# Reading an antibody interface on a YcgL domain protein, one replacement at a time

## What surface does the binder cover?

The binder, an antibody Fv, covers a mixed surface: oily leucine, valine, phenylalanine and methionine side chains lie beside polar serine, asparagine and glutamine, spread over two helices, a short strand and the loops between them. The target is the YcgL domain-containing protein M911_01360 from Gammaproteobacteria. Every structure and ranking here is a computed prediction of interface quality; no experiment stands behind any of them.

Target sequence: MQCYVYRSSRRQDTYVYLPAKDDFSNIPQALLNVFGTPEFALEFVLSPDRRLAREDPSQVLANLKNQGFHLQMPPENDRPA

Starting design, heavy chain (HC) and light chain (LC): VH: EVQLVESGGGLVQPGGSLRLSCAASGFTITNSLMHWVRQAPGKGLEWVGLIYPSDSLTIYDPKFQDRATISADNSKNTAYLQMNSLRAEDTAVYYCARYVKIRLAYWGQGTLVTVSS VL: DIQMTQSPSSLSASVGDRVTITCRASRDIKKQLNWYQQKPGKAPKVLIYYAFKLQEGVPSRFSGSGSGTDYTLTISSLQPEDFATYYCLQLWGNSLTFGQGTKVEIK

The two are predicted to dock like this:
Amino acid sequence: MQCYVYRSSRRQDTYVYLPAKDDFSNIPQALLNVFGTPEFALEFVLSPDRRLAREDPSQVLANLKNQGFHLQMPPENDRPA
Amino acid sequence: EVQLVESGGGLVQPGGSLRLSCAASGFTITNSLMHWVRQAPGKGLEWVGLIYPSDSLTIYDPKFQDRATISADNSKNTAYLQMNSLRAEDTAVYYCARYVKIRLAYWGQGTLVTVSS
Amino acid sequence: DIQMTQSPSSLSASVGDRVTITCRASRDIKKQLNWYQQKPGKAPKVLIYYAFKLQEGVPSRFSGSGSGTDYTLTISSLQPEDFATYYCLQLWGNSLTFGQGTKVEIK
């Protein structure tokens, strides 16, 4: 599955994954307002076997299929002091 | 099979507080948008707010923002709605719902909160 | 902050009738509008999303249309199980807002 990744302009280390480029239509506008202007970062082919640094590829695939997006937030414990 | 089960409703005195639970099964709430919606008897539906449990991001309707707290326990796969300073007009059935692709696709059965002396 | 005005508040109809229900938003909601059906004692059930898309398992007699501020739910031939209350929901704003509902009663 082709995957498109966007960086948040307002939240550090925050990304959204999409199944179609520039298609934010499945994300609530209230959440987009918190996210800020999305900045395209990269695209890649996602499969259950694709290793991701911080995300479970199967969960990302499920979210893309079921929600139309996957939101990656920094873990609370990994935040800079 | 996706299921949502609300609990914690009941009779509460005015000025009291209550915490409602939404136990989810068939999916993991951590990366899901979980919503709370209420309905007073004989009245319409009213959105309370949402949570993204992964980082506890919450968004509230302004009319509830000073009295409601939405939270989640990812280890229990459960979302919560805490309501404080309850009034008679807070008497309602409270639903939790899961957002999927621009809709509230899955709803629980609701839990009744009655605020009465 | 987006207000939704739903009309009519109630209607009486017979089995087989064509029923239309409208929602008007206080500003453009970019087709981010749902229609829900609710029967007494039950949770709401989504019928239509993104103004016109039919939820899986919902009969094709239900349809949605509209854009901008004006949206319509149509039931082409009312069935006995369609007597319920119907709500629109906008999802474009910072808050989600339901219309006040339309009760569809048997004539």

Numbering runs sequentially along each chain. In the starting model, HC Leu33 sits against target Pro28, Leu31 and Phe69, while HC Leu57 and Ile59 cover target Val34 and Ala30. HC Tyr52 and Asp55 reach target Leu71, Met73 and Arg11. The CDR-H3 loop lies along target Asn26 and its neighbors, and LC Trp92 and Asn94 meet target Gln29 and Asn33. This design is the first template, the reference that each variant must beat to replace it.

## HC S32H and L33G

What if two neighbors in CDR-H1 change together, Ser32 to histidine and Leu33 to glycine?

Result: This variant is a poorer predicted binder, so the template stays. In the template, HC Ser32 only grazes target Gln67, while HC Leu33 packs against target Pro28, Leu31 and Phe69. The variant is not placed reliably enough to read new contacts. Glycine has no side chain to fill that oily site, a likely but unisolated cause.

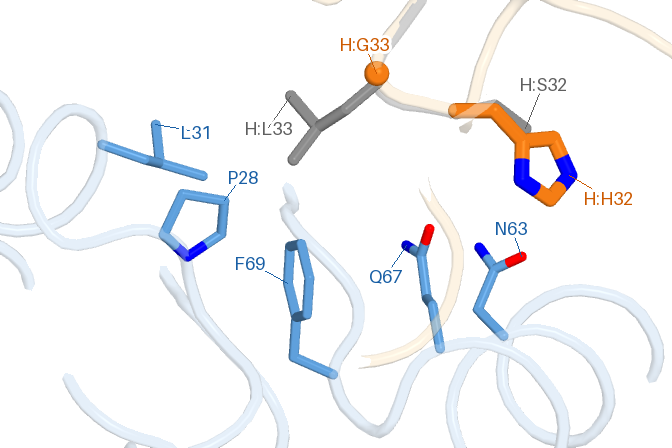
Close-up of HC L33G and S32H, with the old side chains in gray, the new ones in orange and target Pro28, Leu31, Asn63, Gln67 and Phe69 in blue. The close-ups each come from a single predicted structure, whose polar contacts are dashed; some don't hold up in repeat predictions, and the text doesn't count them.

## HC S32V and I102K, LC Q32R

What do three replacements do together: valine at HC 32, lysine at HC 102 in CDR-H3, and arginine at LC 32 in CDR-L1?

Result: The variant scores above the template and takes its place. HC Ile102 packed on target Ser25 and Asn26; Lys102 still does, and also hydrogen-bonds to both. HC Val32 and LC Arg32 make only light contact, as their predecessors did. A polar, charged side chain probably suits this polar loop better than isoleucine, though the three effects cannot be separated.

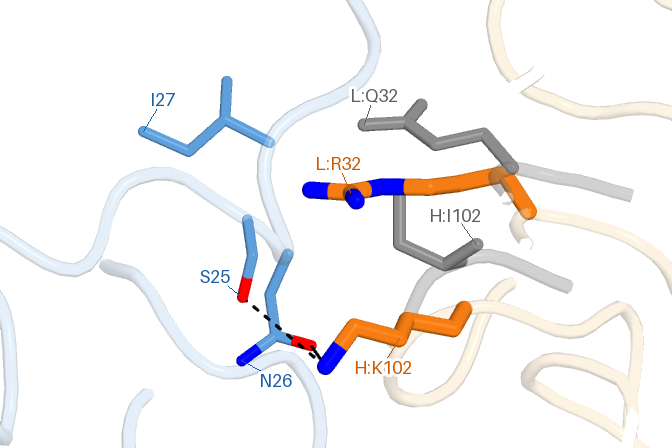
Close-up of HC I102K and LC Q32R, with target Ser25, Asn26 and Ile27.

## HC L33A and L57F

Can CDR-H1 take a smaller alanine at Leu33 while CDR-H2 takes a larger phenylalanine at Leu57?

Result: The pair is predicted to be strongly deleterious, and the template is unchanged. HC Leu33 packs on target Pro28, Leu31 and Phe69, and its backbone hydrogen-bonds to target Gln67; HC Leu57 packs on target Val34. The model gives no trustworthy placement for the variant. Alanine offers less oily surface than leucine, which may contribute, but the share of each replacement is unknown.

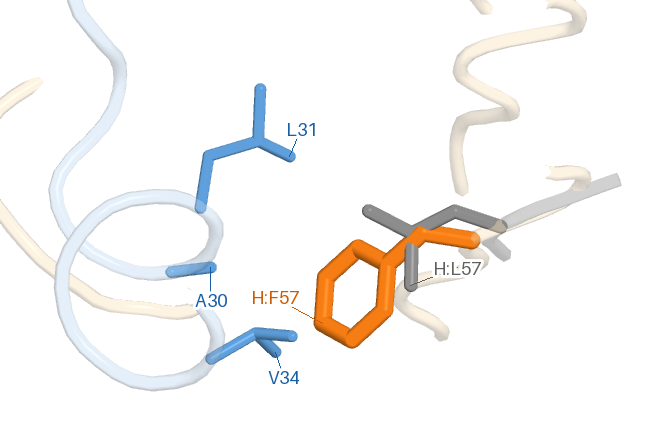
Close-up of HC L57F, laid onto the earlier design's pose, with target Ala30, Leu31 and Val34.

## HC Y99W and LC N94D

What follows when CDR-H3 swaps one aromatic for a larger one at Tyr99, and CDR-L3 exchanges Asn94 for aspartate?

Result: This variant is expected to be a much stronger binder and becomes the new template. HC Tyr99 bonded through its side chain to the backbone of target Asn26 and packed on Gln67. Trp99 keeps that bond and packs on target Pro28. LC Asp94 retains the hydrogen bond to target Asn33 but gives up packing on Ala30. Tryptophan's larger aromatic surface may help, though the two replacements came together.

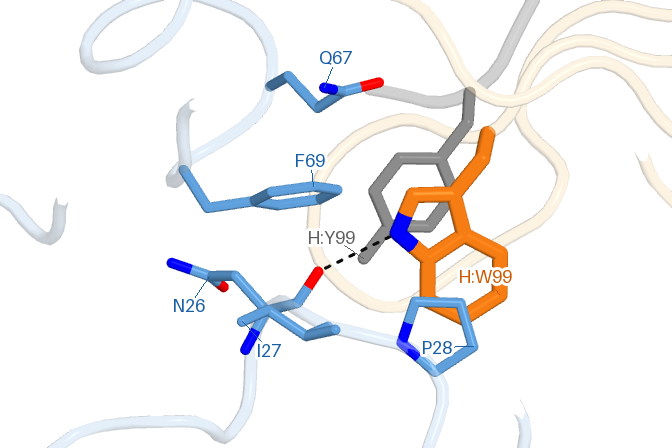
Close-up of HC Y99W, with target Asn26, Ile27, Pro28, Gln67 and Phe69.

## HC L33R, LC L91Y and D94Y

How does the interface respond to arginine at HC Leu33 and tyrosine at both LC Leu91 and Asp94 in CDR-L3?

Result: Predicted binding is severely impaired, and the template holds. It has HC Leu33 against target Pro28, Leu31 and Phe69, LC Leu91 just touching target Gln29, and LC Asp94 hydrogen-bonded to target Asn33. No dependable arrangement emerges for the variant. A charged arginine is a plausible mismatch for the oily site around HC 33, but the tyrosines could matter too.

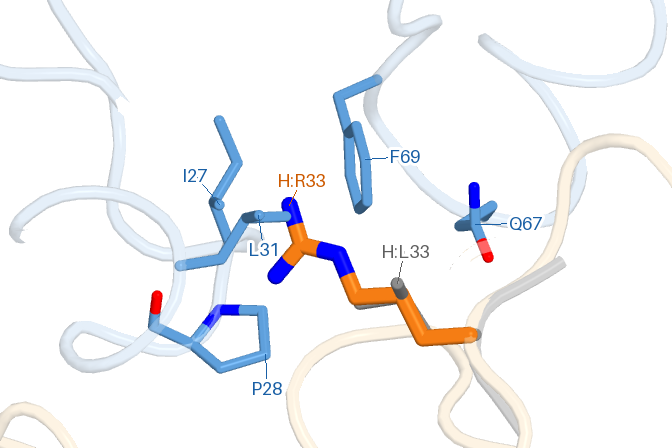
Close-up of HC L33R, laid onto the earlier design's pose, with target Ile27, Pro28, Leu31, Gln67 and Phe69.

## HC Y52F and D55S

What if CDR-H2 loses two polar features, with Tyr52 becoming phenylalanine and Asp55 becoming serine?

Result: The variant is a better predicted binder, and both replacements carry forward. HC Tyr52 packed on target Leu71 and hydrogen-bonded to its backbone; Phe52 drops that bond but packs on Leu71 and Met73. HC Ser55 still packs on target Met73, as Asp55 did. A plain aromatic ring seems well matched to these oily neighbors, though the serine may deserve some credit.

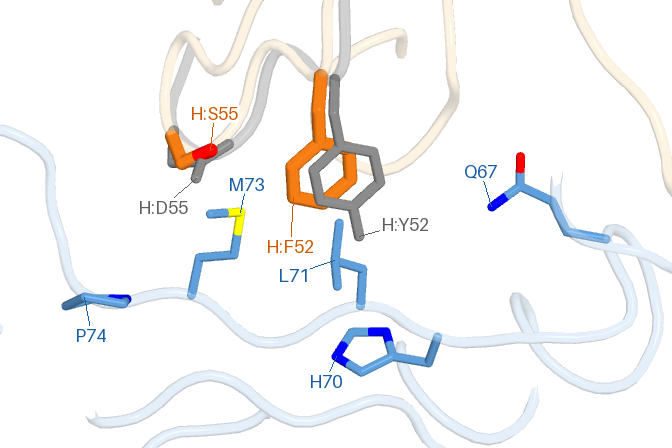
Close-up of HC D55S and Y52F, with target Gln67, His70, Leu71, Met73 and Pro74.

## LC L91S

Does a single replacement of Leu91 by the smaller, polar serine matter in CDR-L3?

Result: It is predicted to be beneficial, and the variant becomes the template. Since this replacement stands alone, the gain belongs to it. The backbone at LC 91 bonds to the backbone of target Gln29 before and after, so that contact does not need leucine's side chain. Elsewhere, the backbone of HC Ser55 now bonds to that of target Glu76. Why serine is better, rather than merely tolerated, is not clear from the contacts.

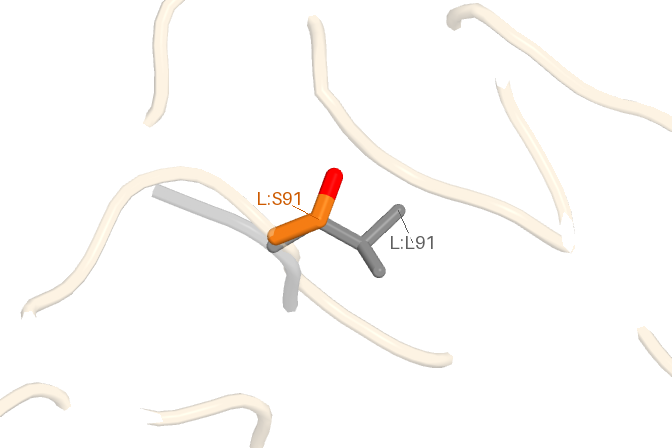
Close-up of LC L91S, where no target residue is close enough to be drawn.

## HC S55P and I59W, LC D94E

What happens with proline at HC Ser55, tryptophan at HC Ile59 and a longer acid, glutamate, at LC Asp94?

Result: The variant falls far below the template, which is retained. There, HC Ser55 packs on target Met73 and bonds to Glu76, HC Ile59 packs on target Ala30, Leu31 and Val34, and LC Asp94 hydrogen-bonds to target Asn33. The variant's own contacts cannot be read with confidence. Tryptophan may be too bulky for the site that isoleucine fills, but three changes share the blame.

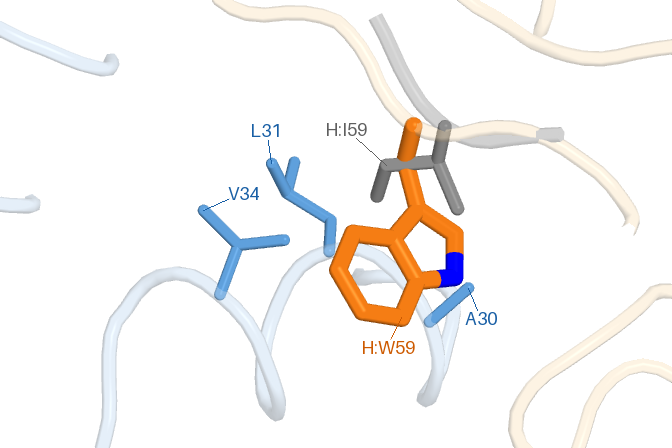
Close-up of HC I59W, with target Ala30, Leu31 and Val34.

## HC V32I and LC G93N

Can HC Val32 gain one more carbon as isoleucine while LC Gly93 gains a side chain as asparagine?

Result: This variant is expected to be a much weaker binder, so neither replacement is kept. HC Val32 packs on target Gln67, whereas Ile32 touches it only lightly. LC Gly93 loses its backbone bond to target Ala30 on becoming asparagine. The whole pose shifts, and HC Leu33 no longer packs on target Leu31 and Phe69. The added bulk at LC 93 may disturb the fit, but the pair does not settle it.

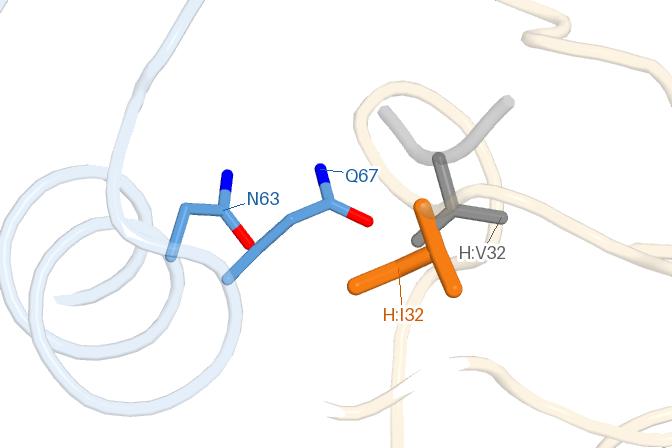
Close-up of HC V32I, with target Asn63 and Gln67.

## HC F52Y and K102R, LC D94N

What if tyrosine returns at HC 52, arginine replaces HC Lys102, and asparagine returns at LC 94?

Result: The combination is predicted to impair binding, and the template remains. Local contacts look richer: HC Tyr52 regains its bond to the backbone of target Leu71, HC Arg102 adds a salt bridge with target Asp23, and LC Asn94 keeps its bond to target Asn33. However, HC Val32, Arg98 and Trp99 lose contacts with target Gln67. Those losses may outweigh the polar gains.

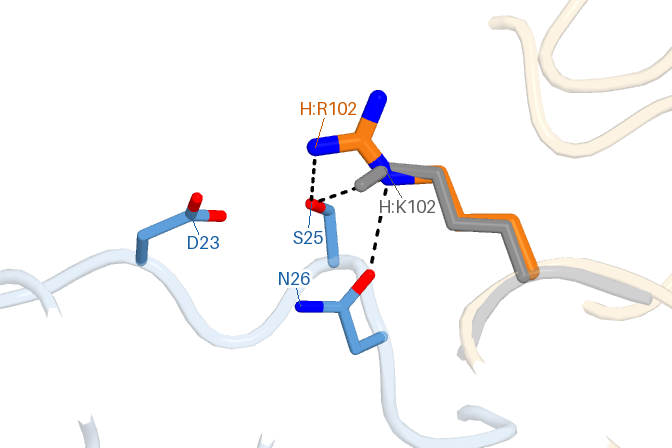
Close-up of HC K102R, with target Asp23, Ser25 and Asn26.

## HC I59Y

How does the CDR-H2 site respond when Ile59 alone becomes tyrosine?

Result: The variant ranks as a far poorer predicted binder; isoleucine stays. HC Ile59 packs on target Ala30, Leu31 and Val34, and the tyrosine variant has no reliable placement to compare. With nothing else altered, the loss belongs to this replacement. Tyrosine is larger and more polar than isoleucine, a likely poor match for this small, oily patch.

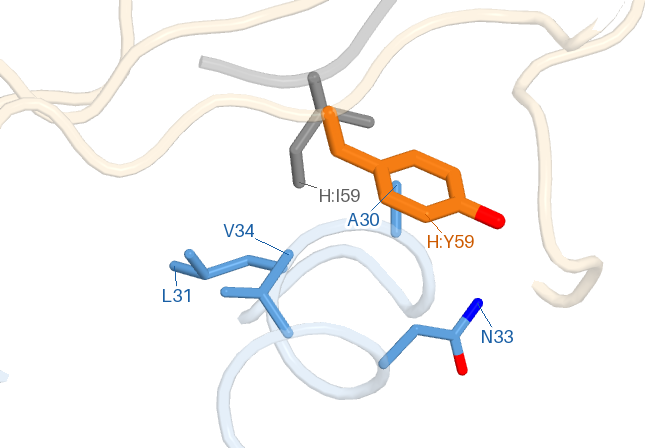
Close-up of HC I59Y, with target Ala30, Leu31, Asn33 and Val34.

## HC L57W and K102S

What does a broad tryptophan at HC Leu57 do when HC Lys102 is shortened to serine?

Result: The variant scores below the template, which continues unchanged. HC Trp57 spreads over target Arg11, Leu31, Val34, Phe35, Leu71 and Met73, where Leu57 packed only on Val34 and Met73. HC Ser102 merely brushes target Ser25 and Asn26, losing lysine's hydrogen bond to Asn26. Serine is probably too short to replace lysine here, and the wider reach at HC 57 does not rescue the result.

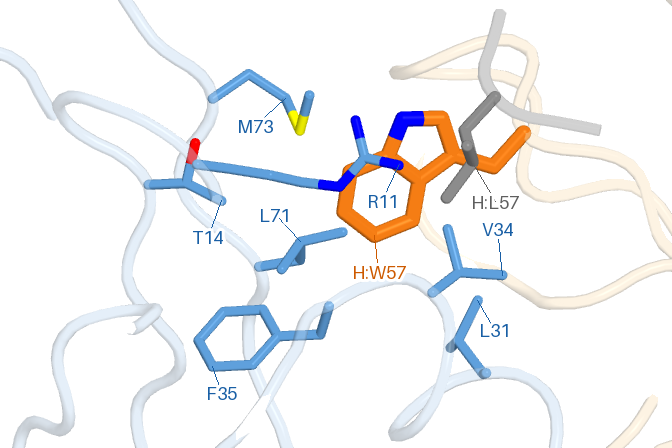
Close-up of HC L57W, with target Arg11, Thr14, Leu31, Val34, Phe35, Leu71 and Met73.

## HC F52M

Can flexible, oily methionine stand in for the aromatic ring at HC Phe52?

Result: Taken alone, this replacement is predicted to be deleterious, and phenylalanine remains. HC Met52 packs on target Phe69 as well as Leu71, so contact at the site is not lost. What disappears is elsewhere: HC Ser55's bond to target Glu76, and the bonds from HC Arg98 and Trp99 to target Gln67. An aromatic ring may support the surrounding arrangement better than a flexible chain.

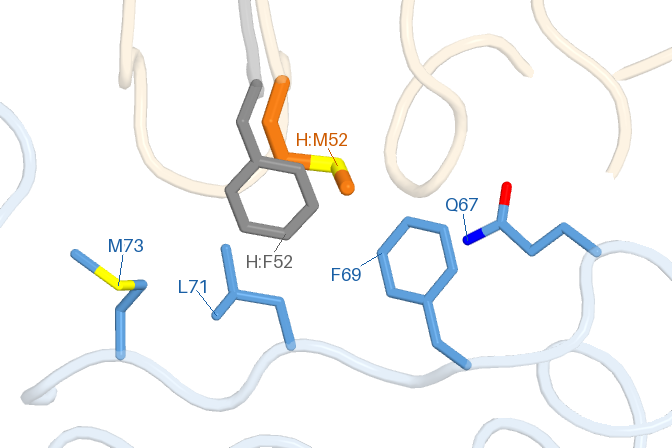
Close-up of HC F52M, with target Gln67, Phe69, Leu71 and Met73.

## HC L33P and S55D, LC L96G

What if HC Leu33 becomes proline, HC Ser55 returns to aspartate, and LC Leu96 loses its side chain as glycine?

Result: Together they make a poorer predicted binder, and the template is kept. HC Pro33 still packs on target Pro28 and Phe69 but not Leu31. HC Asp55 holds target Met73 without the backbone bond to Glu76, and LC Gly96 loses light contact with target Pro28 and Ala30. Proline's smaller oily surface could explain part of this, but no single culprit can be named.

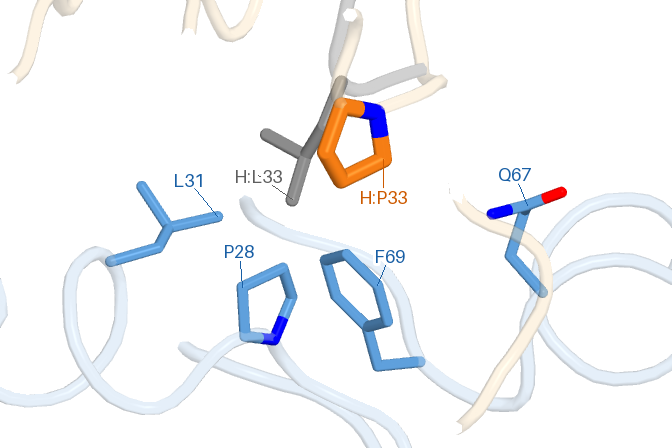
Close-up of HC L33P, with target Pro28, Leu31, Gln67 and Phe69.

## HC S55N and L57I, LC G93T

How do asparagine at HC Ser55, isoleucine at HC Leu57 and threonine at LC Gly93 work together?

Result: Predicted binding is worse, and none of the three is adopted. HC Asn55 packs on target Leu71 and Met73 but lacks serine's backbone bond to Glu76. HC Ile57 keeps target Val34 and loses Met73. LC Thr93 has no lasting target contact, and the pose shifts. A side chain at LC 93 may be hard to accommodate, though the other changes confuse the picture.

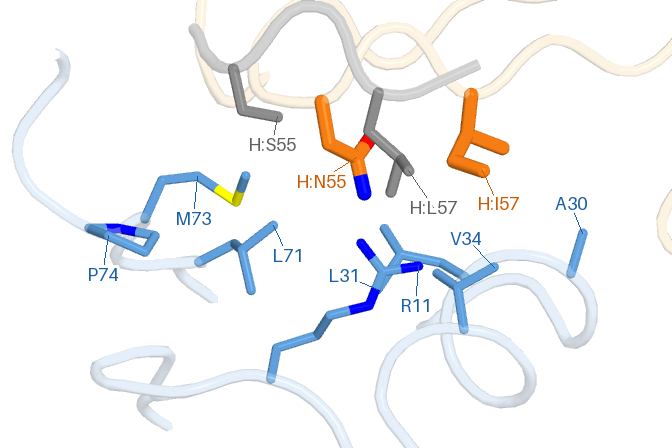
Close-up of HC S55N and L57I, with target Arg11, Ala30, Leu31, Val34, Leu71, Met73 and Pro74.

## HC F52L and LC Y50H

What if HC Phe52 becomes leucine while LC Tyr50, in CDR-L2, becomes histidine?

Result: The variant is expected to be a weaker binder than the template. HC Leu52 still packs on target Leu71, and LC His50 loses only a faint contact with target Ser25. Further away, HC Ser55 loses its bond to target Glu76 and HC Arg98 its bond to Gln67. Leucine is oily but not aromatic, which may matter, yet the histidine clouds the reading.

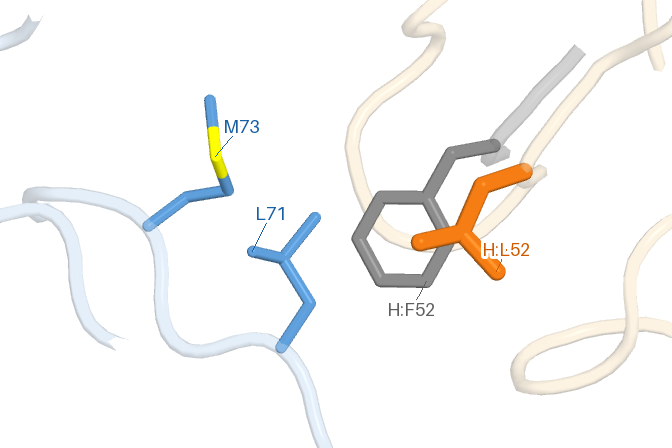
Close-up of HC F52L, with target Leu71 and Met73.

## Which design stands at the end?

The best design is the template set by LC L91S. It ranks far above the starting design in the predictions, and its modelled interface is confident. It carries HC S32V, Y52F, D55S, Y99W and I102K, with LC Q32R, L91S and N94D.

Final design: VH: EVQLVESGGGLVQPGGSLRLSCAASGFTITNVLMHWVRQAPGKGLEWVGLIFPSSSLTIYDPKFQDRATISADNSKNTAYLQMNSLRAEDTAVYYCARWVKKRLAYWGQGTLVTVSS VL: DIQMTQSPSSLSASVGDRVTITCRASRDIKKRLNWYQQKPGKAPKVLIYYAFKLQEGVPSRFSGSGSGTDYTLTISSLQPEDFATYYCLQSWGDSLTFGQGTKVEIK

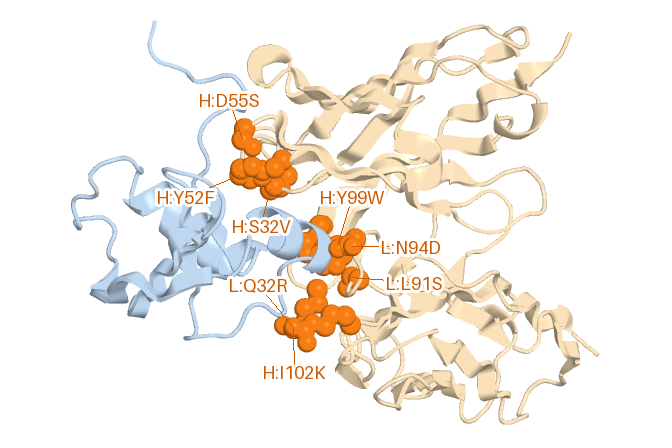
The whole final complex, with the target in pale blue, the binder in pale orange and the side chains that differ from the start as orange spheres.

## What does this target want from a binder?

The predictions favor an oily core in the heavy chain. Leucine at HC 33 faces target Pro28, Leu31 and Phe69; glycine, alanine, arginine and proline there all appear in poorer variants, though never alone. Isoleucine at HC 59 suits target Ala30, Leu31 and Val34. Tyrosine alone is strongly unfavorable there, and tryptophan fares badly in company. Leucine at HC 57 is also best kept, since variants with phenylalanine, tryptophan or isoleucine all rank lower, again alongside other changes.

At HC 52, facing target Leu71, phenylalanine is favored. Methionine alone is worse, and the variants with leucine or a return to tyrosine also lose ground. Serine at HC 55 belongs to the best design, while proline, aspartate and asparagine occur only in losing combinations from that point.

Around target Ser25 and Asn26, lysine at HC 102 looks suitable: long, polar and charged. Tryptophan at HC 99 accompanies the large gain beside target Asn26 and Pro28, with aspartate at LC 94 as its partner. That aspartate bonds to target Asn33, and its later replacements all sit in poorer variants. In CDR-L3, serine at LC 91 is a clear predicted gain, and glycine at LC 93 is best left bare, as both side chains tried there coincide with a shifted pose.

The broader lesson is to avoid polar or oversized side chains in the oily core, and not to judge a replacement by its local contacts alone. Several variants gain contacts where they change, lose them around target Gln67 or Glu76, and rank lower overall.